# Fitting a nanobody to a flavin reductase family protein

How can a binder cover greasy side chains without stranding the charged groups around them? This site on a flavin reductase family protein poses that problem. Its helix, strands and loops mix leucines with arginines, glutamates and backbone groups that need hydrogen-bond partners once water is displaced.

Target sequence: MTDMATAPHRDRTGVWRSVAGVSVLTCGAAGQAHGVTVSTLAVASLRPLMVSVALRRGSRGLSALLRCGLFAANGLSDRQAGLARHFARSDRADGWDRPGSAGLCDGRTSCGAPLLRDTVGWLECRVERTIAVGDHELVLARVLAARAGAGPPLLTTADLAPTGVHDADA

Starting nanobody (VHH): QVQLVESGGGLVQPGGSLRLSCAASGFTFSEYIMTWVRQAPGKGPEWIAVITSGGTISRTDSTKGRFTISRDNAKNTLYLQMTSLKPEDTALYYCAKGPPYRGKFAYRGPGTQVTVSS

Computed backbone of the complex, before any changes:
Amino acid sequence: MTDMATAPHRDRTGVWRSVAGVSVLTCGAAGQAHGVTVSTLAVASLRPLMVSVALRRGSRGLSALLRCGLFAANGLSDRQAGLARHFARSDRADGWDRPGSAGLCDGRTSCGAPLLRDTVGWLECRVERTIAVGDHELVLARVLAARAGAGPPLLTTADLAPTGVHDADA
Amino acid sequence: QVQLVESGGGLVQPGGSLRLSCAASGFTFSEYIMTWVRQAPGKGPEWIAVITSGGTISRTDSTKGRFTISRDNAKNTLYLQMTSLKPEDTALYYCAKGPPYRGKFAYRGPGTQVTVSS
Repeated sequence: MTDMATAPHRDRTGVWRSVAGVSVLTCGAAGQAHGVTVSTLAVASLRPLMVSVALRRGSRGLSALLRCGLFAANGLSDRQAGLARHFARSDRADGWDRPGSAGLCDGRTSCGAPLLRDTVGWLECRVERTIAVGDHELVLARVLAARAGAGPPLLTTADLAPTGVHDADA
Repeated sequence: QVQLVESGGGLVQPGGSLRLSCAASGFTFSEYIMTWVRQAPGKGPEWIAVITSGGTISRTDSTKGRFTISRDNAKNTLYLQMTSLKPEDTALYYCAKGPPYRGKFAYRGPGTQVTVSS
């Protein structure tokens, strides 16, 4: 049996599900996992298999990815809009993998990236380089592993908060 | 072949300053994330700071802003400006191409020794 890096059919299914819509990028040491919601994850190359994701300069999510070097991209299901909202806020982004913390963690990838449970798929990614694009960094990462999950993906964040508490926060 | 060569280390008194340099060749330096790491005797490596190709910096809290990473893409050179040095900063300092992977770097230099003592 070939390993996952040399079995493109299985890699392709997990990859396309994981980039189909809204994702949460997760990284960090045990008990200190960070998560950030993104809608800009896309396949950037097939050979080698790479993804891109844009993160705002100065954001905690970008700093975490650069510090960790390894992350998972968790494709959310259409029943996980709550997780998308949760990880869109940086003040709630850390420590979600601790025991007793709402049971969000589904272990780690083989290289150690933390995973969210019940997603439609996930990628294990290694950060390689970035490209500065205006007020963002476009992060380029090599896909090391991919797994397909089940269920329909969460396709957009447009209907998560019609008028955000963020805009009315006083 | 990726080559990274550090320089600028040495013996310095507490409170002193040093500027470390890392000369890079064998790759397009301006396109890559670069990292400074240190390793004290008997300890594991400690990530200090990273800088992206566009100049975005992330750094460890343990140096409390005393160390500043920078790069000159025209000269293919990475820098670490260290100030207010303390004896606990004594370590081998090395640069690396890219962020860590499983706590390690595939491409690093041999390092330059920094010794802070009276």

All structures and outcomes here are computed predictions, untested by experiment. Residues are numbered sequentially along each chain, not by an antibody scheme.

In the starting model, the binder's CDR1 loop lies against target Arg129, CDR2 meets target Ser63, Leu66 and Glu137, and CDR3 reaches the target patch around Arg126 and Leu144. This is initially the best design so far, and each mutant is made from, and compared with, the design holding that place.

## T52Y

Q: Does the binder bind the target better with T52Y?

A: No, it is predicted to bind worse. Binder Thr52, in CDR2, rests against target Leu66 and hydrogen-bonds to target Glu137. The mutant cannot be placed reliably, perhaps because tyrosine's long ring is a poor substitute for a compact side chain that serves both neighbours.

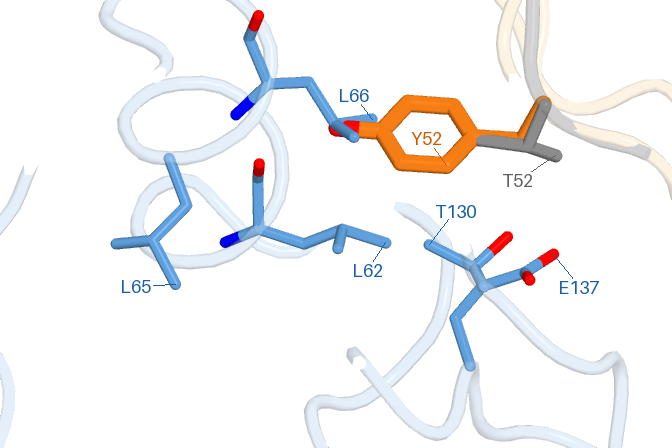
T52Y, laid onto the earlier design's pose, with the old side chain gray, the new one orange, and target residues including Leu66 and Glu137 blue. Throughout, dashed lines are the polar contacts of just the one model drawn; the discussion ignores those that don't recur across predictions.

## Y101R

Q: Can I order Y101R without worrying about losing binding?

A: No, binding is expected to drop. Binder Tyr101, in CDR3, lies against target Leu70, Arg126 and Leu144. With arginine the binding geometry is uncertain, but trading a ring for a positive charge plausibly suits neither the leucines nor the target's own arginine.

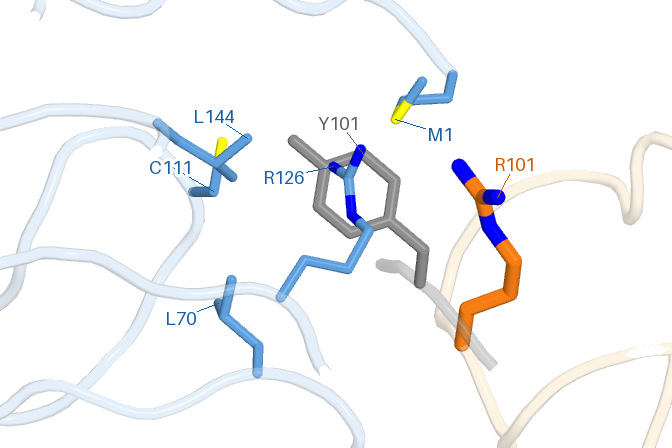
Y101R beside target Leu70, Cys111, Arg126 and Leu144.

## T52L

Q: Does the T52L mutant still hold onto the target as well as before?

A: No, the prediction is that it holds on less well. Leucine could in principle pair with target Leu66, but it lacks the hydroxyl that binder Thr52 offers target Glu137. No dependable complex emerges, so blaming that missing bond is an inference.

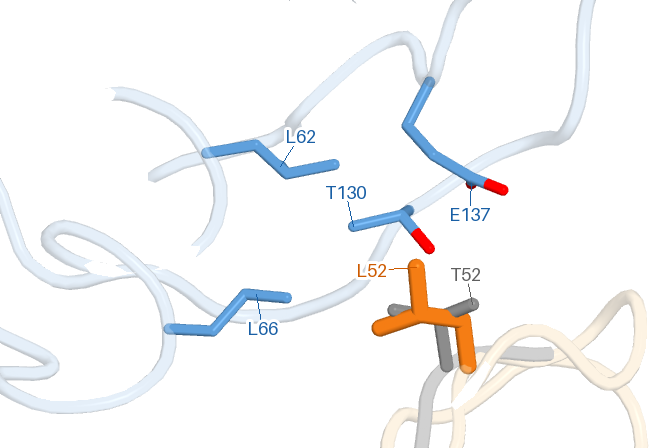
T52L with target Leu62, Leu66, Thr130 and Glu137.

## G54K

Q: Could you say whether, after G54K, the binder attaches better than before?

A: No, it is predicted to attach less well. Binder Gly54, in CDR2, only grazes target Ala132 and Glu137, and the lysine mutant has no settled position. Glycine may matter for the loop shape it permits, since it reaches backbone angles that other residues find costly.

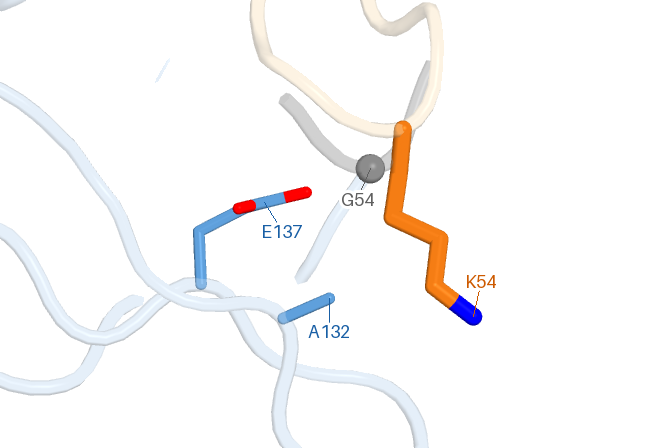
G54K near target Ala132 and Glu137.

## Y101P

Q: Does Y101P make the binder bind better?

A: No, modelled binding is worse. Proline removes the aromatic ring that meets target Leu70, Arg126 and Leu144, and it also constrains the CDR3 backbone. Without a trustworthy structure, these effects cannot be separated.

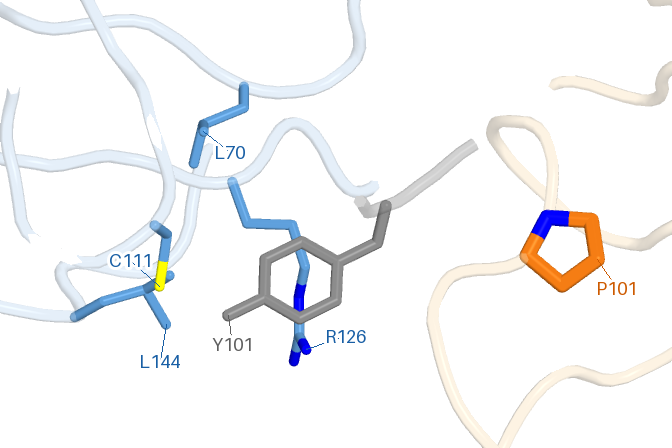
Y101P, laid onto the earlier design's pose, with target Leu70, Arg126 and Leu144.

## Y101A

Q: Is Y101A safe to order without losing binding?

A: No, predicted binding falls. Alanine leaves only a methyl where binder Tyr101 spans target Leu70, Arg126 and Leu144, and its contacts are unclear. Because it adds neither charge nor proline's rigidity, the result suggests that the ring itself matters.

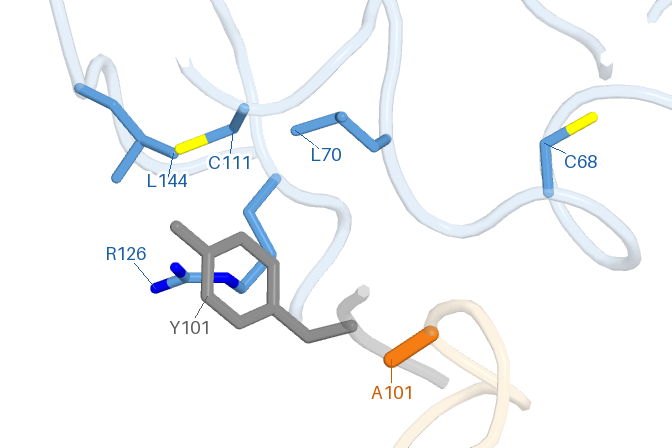
Y101A amid target Leu70, Cys111, Arg126 and Leu144.

## T52N

Q: With T52N, does the binder keep its hold on the target?

A: No, its computed hold is weaker. Asparagine can hydrogen-bond, but it lacks the branched, partly nonpolar shape that binder Thr52 presents to target Leu66 and Glu137. The mutant's placement is doubtful. Taken with tyrosine and leucine, it suggests a need for threonine's particular mix of size and chemistry.

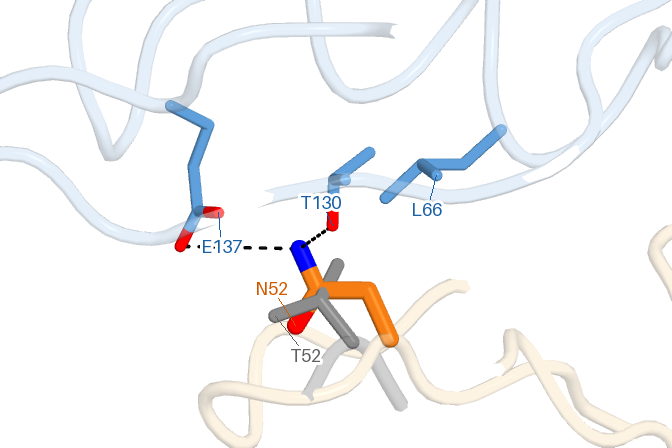
T52N next to target Leu66, Thr130 and Glu137.

## S58G

Q: Would you tell me whether the binder attaches better after S58G?

A: No, it is expected to attach less well. Binder Ser58, in CDR2, hydrogen-bonds to Ser63 on the target helix. No clear binding mode appears with glycine, which removes the hydroxyl and may also loosen the backbone.

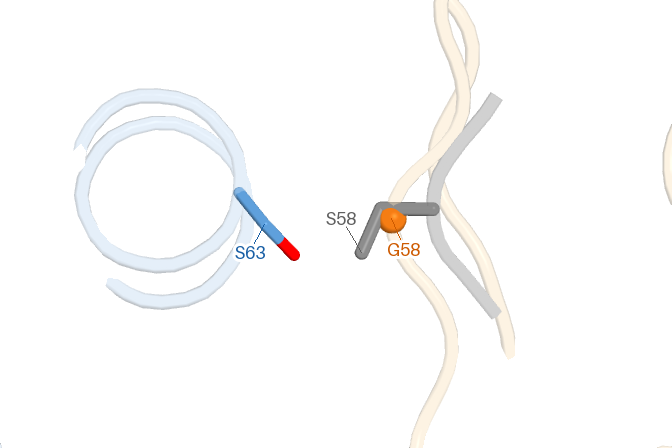
S58G opposite target Ser63.

## Y101F

Q: Does the binder bind the target better with Y101F?

A: Yes, it is predicted to bind better. The ring keeps target Arg126 and Leu144 and now meets target Cys111 in place of Leu70. Dropping the hydroxyl probably lets it settle against nonpolar atoms without burying a polar group. Y101F is carried forward as the best design so far.

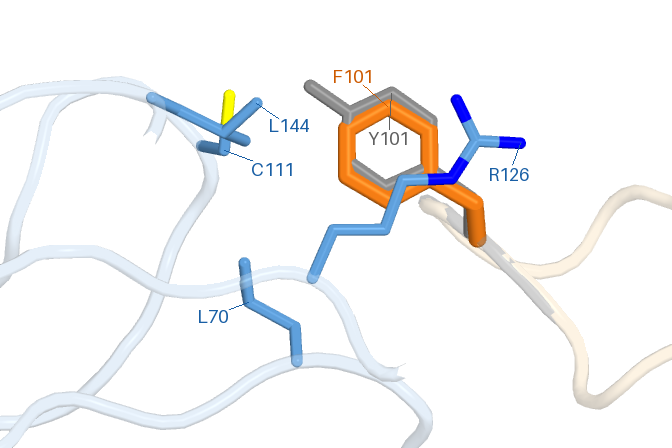
Y101F with target Leu70, Cys111, Arg126 and Leu144.

## F101L

Q: Can I order F101L and count on keeping binding?

A: No, binding is predicted to drop sharply. Binder Phe101 sits against target Cys111, Arg126 and Leu144, whereas the leucine mutant finds no convincing fit. Being hydrophobic seems insufficient, and a broad, flat ring may be what this patch needs.

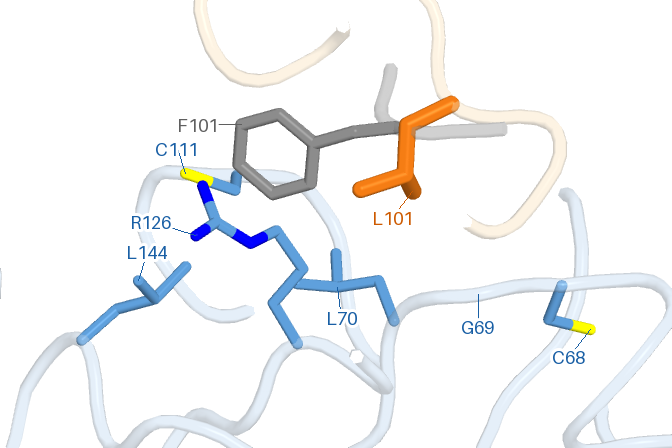
F101L among target Leu70, Cys111, Arg126 and Leu144.

## F101S

Q: Does the F101S mutant hold on as well as before?

A: No, in the model it holds on far less well. Small, polar serine offers little to replace the ring against target Cys111, Arg126 and Leu144. Its arrangement is unresolved, but the outcome fits an aromatic preference.

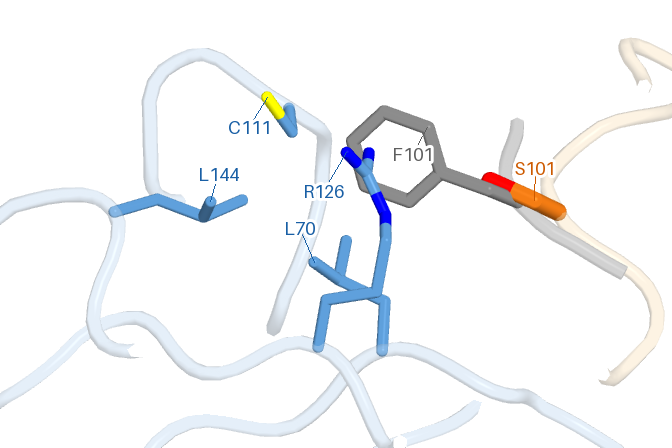
F101S facing target Cys111, Arg126 and Leu144.

## G54T

Q: Could you say whether G54T helps the binder attach?

A: No, predicted attachment is far worse. Binder Gly54 makes only glancing contact with target Ala132 and Glu137, so lost contacts hardly explain this. The mutant cannot be positioned with confidence, and branching next to the backbone may strain the loop.

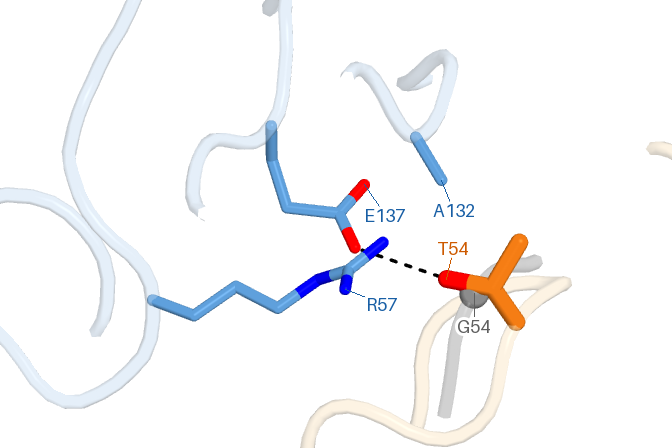
G54T near target Arg57, Ala132 and Glu137.

## R102D

Q: Is binding better with R102D?

A: No, it is computed to be worse. Binder Arg102, in CDR3, leans on target Cys111. Aspartate both shortens the side chain and reverses its charge, and with no reliable model of the complex, either could be responsible.

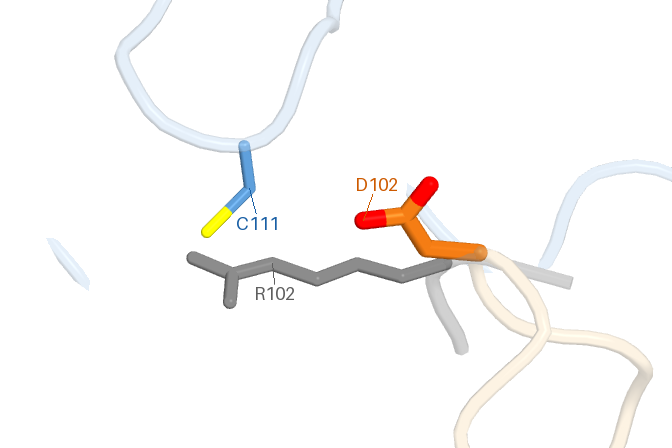
R102D beside target Cys111.

## T56Y

Q: Can I order T56Y without worrying about losing binding?

A: Yes, binding is expected to improve greatly. In the best design so far, binder Thr56 in CDR2 hydrogen-bonds to target Arg57 and Glu137. Tyrosine instead lies against target Arg57, Gly58, Leu62, Leu66 and Glu137, and hydrogen-bonds to the Gly58 backbone.

A ring that covers leucines while its hydroxyl finds a partner seems well suited to this mixed surface. That apparently outweighs binder Ile33 losing touch with target Leu66 and Thr130. The best design so far becomes T56Y/Y101F.

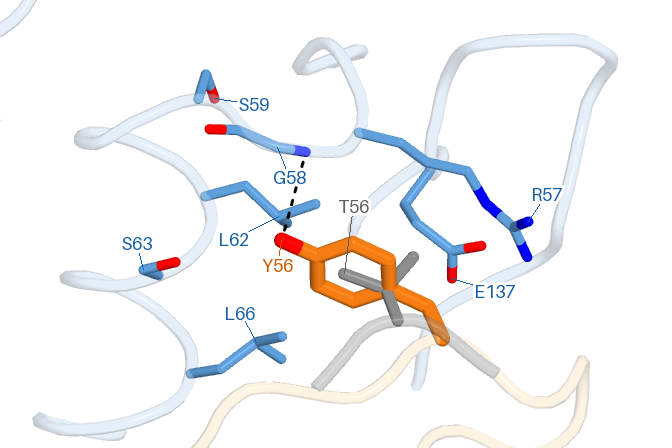
T56Y with target Arg57, Gly58, Leu62, Leu66 and Glu137.

## Y32R

Q: Does the Y32R mutant still hold onto the target as well as before?

A: Yes, and it is predicted to hold even better. Binder Tyr32, in CDR1, only brushes target Arg129 at this stage. Arginine puts a like charge near that residue, and binder Phe101 loses a contact with target Leu70 that it had regained. These contacts do not explain the gain. Y32R/T56Y/Y101F is now the best design so far.

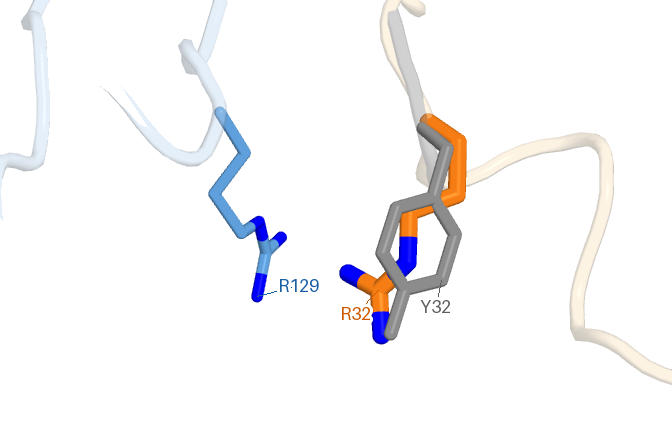
Y32R next to target Arg129.

## G54R

Q: Would you say whether the binder attaches better after G54R?

A: No, it is modelled to attach far less well. The backbone of binder Gly54 now hydrogen-bonds to target Arg57. The mutation exchanges that bond for contact with target Ala132, and binder Ser53 loses its bond to the backbone of target Thr130. The added side chain probably nudges the loop out of alignment.

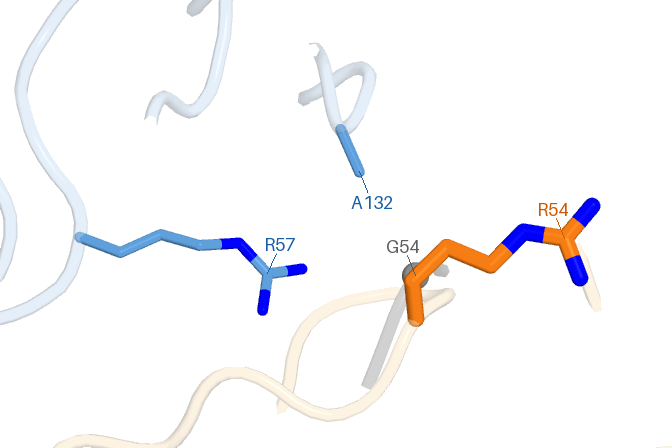
G54R with target Arg57 and Ala132.

## G54W

Q: Does the binder bind the target better with G54W?

A: No, predicted binding is worse. Tryptophan also touches target Ala132 at the cost of the bonds to target Arg57 and Thr130, although binder Phe101 recovers target Leu70. Bulky tryptophan does less harm than arginine, so size alone is not the explanation. The shared problem may be the loss of glycine's backbone freedom.

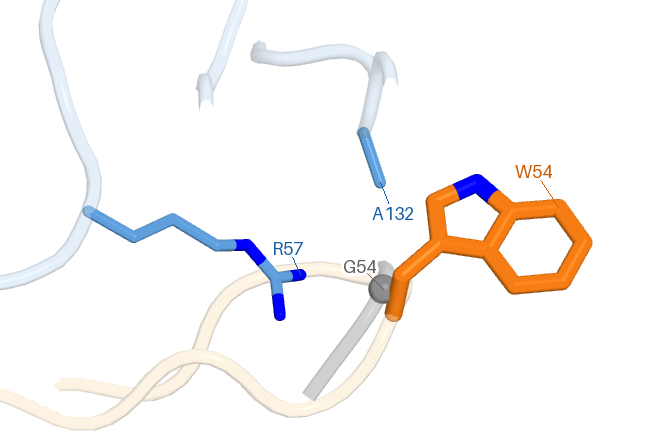
G54W beside target Arg57 and Ala132.

## Y56Q

Q: Can I order Y56Q without risking binding?

A: No, binding is expected to weaken. Glutamine keeps contact with target Arg57, Leu62 and Glu137, plus the bond to the Gly58 backbone. It gives up tyrosine's packing against target Gly58 and Leu66, and a hydrogen bond that binder Tyr56 now makes to target Ser63. The backbone bond alone therefore seems not to account for tyrosine's value.

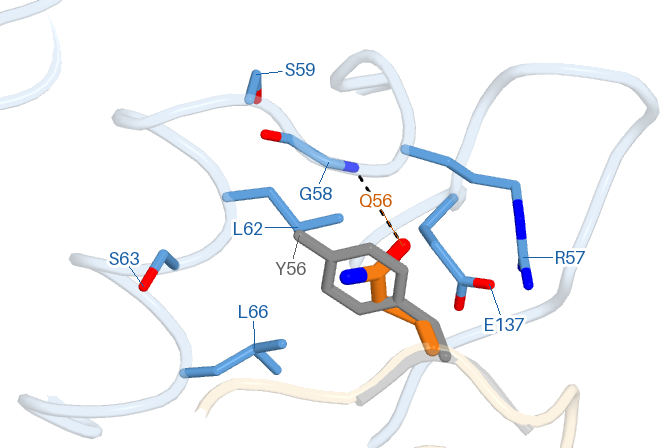
Y56Q amid target Arg57, Gly58, Leu62, Ser63, Leu66 and Glu137.

## What this target wants from a binder

The best design overall is Y32R/T56Y/Y101F, which has a confidently modelled interface and is predicted to bind far better than the starting nanobody.

Final sequence: QVQLVESGGGLVQPGGSLRLSCAASGFTFSERIMTWVRQAPGKGPEWIAVITSGGYISRTDSTKGRFTISRDNAKNTLYLQMTSLKPEDTALYYCAKGPPFRGKFAYRGPGTQVTVSS

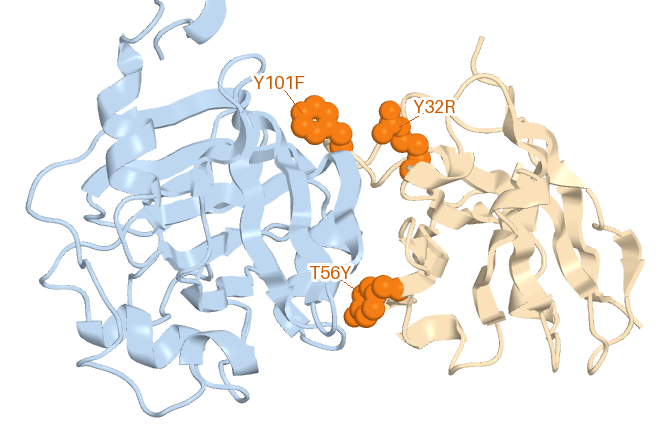
The whole final complex, with the target pale blue, the binder pale orange and the side chains changed by Y32R/T56Y/Y101F as orange spheres.

The predictions favor two aromatic anchors on the binder. Position 56 does best with tyrosine, which covers target Leu62 and Leu66 while hydrogen-bonding to Gly58 and Ser63. Position 101 does best with phenylalanine, a plain ring against target Cys111, Arg126 and Leu144.

Elsewhere in CDR2, they favor small residues: binder Thr52 for target Leu66 and Glu137, binder Ser58 for target Ser63, and binder Gly54, which appears to preserve the loop's hydrogen bonds. They also prefer arginine to aspartate at binder position 102, and arginine to tyrosine at 32, though the latter remains unexplained.

The changes they disfavor are nonaromatic residues at 101, any of the tested side chains at 54, larger replacements at 52, removing the hydroxyl at 58, and giving up the ring at 56.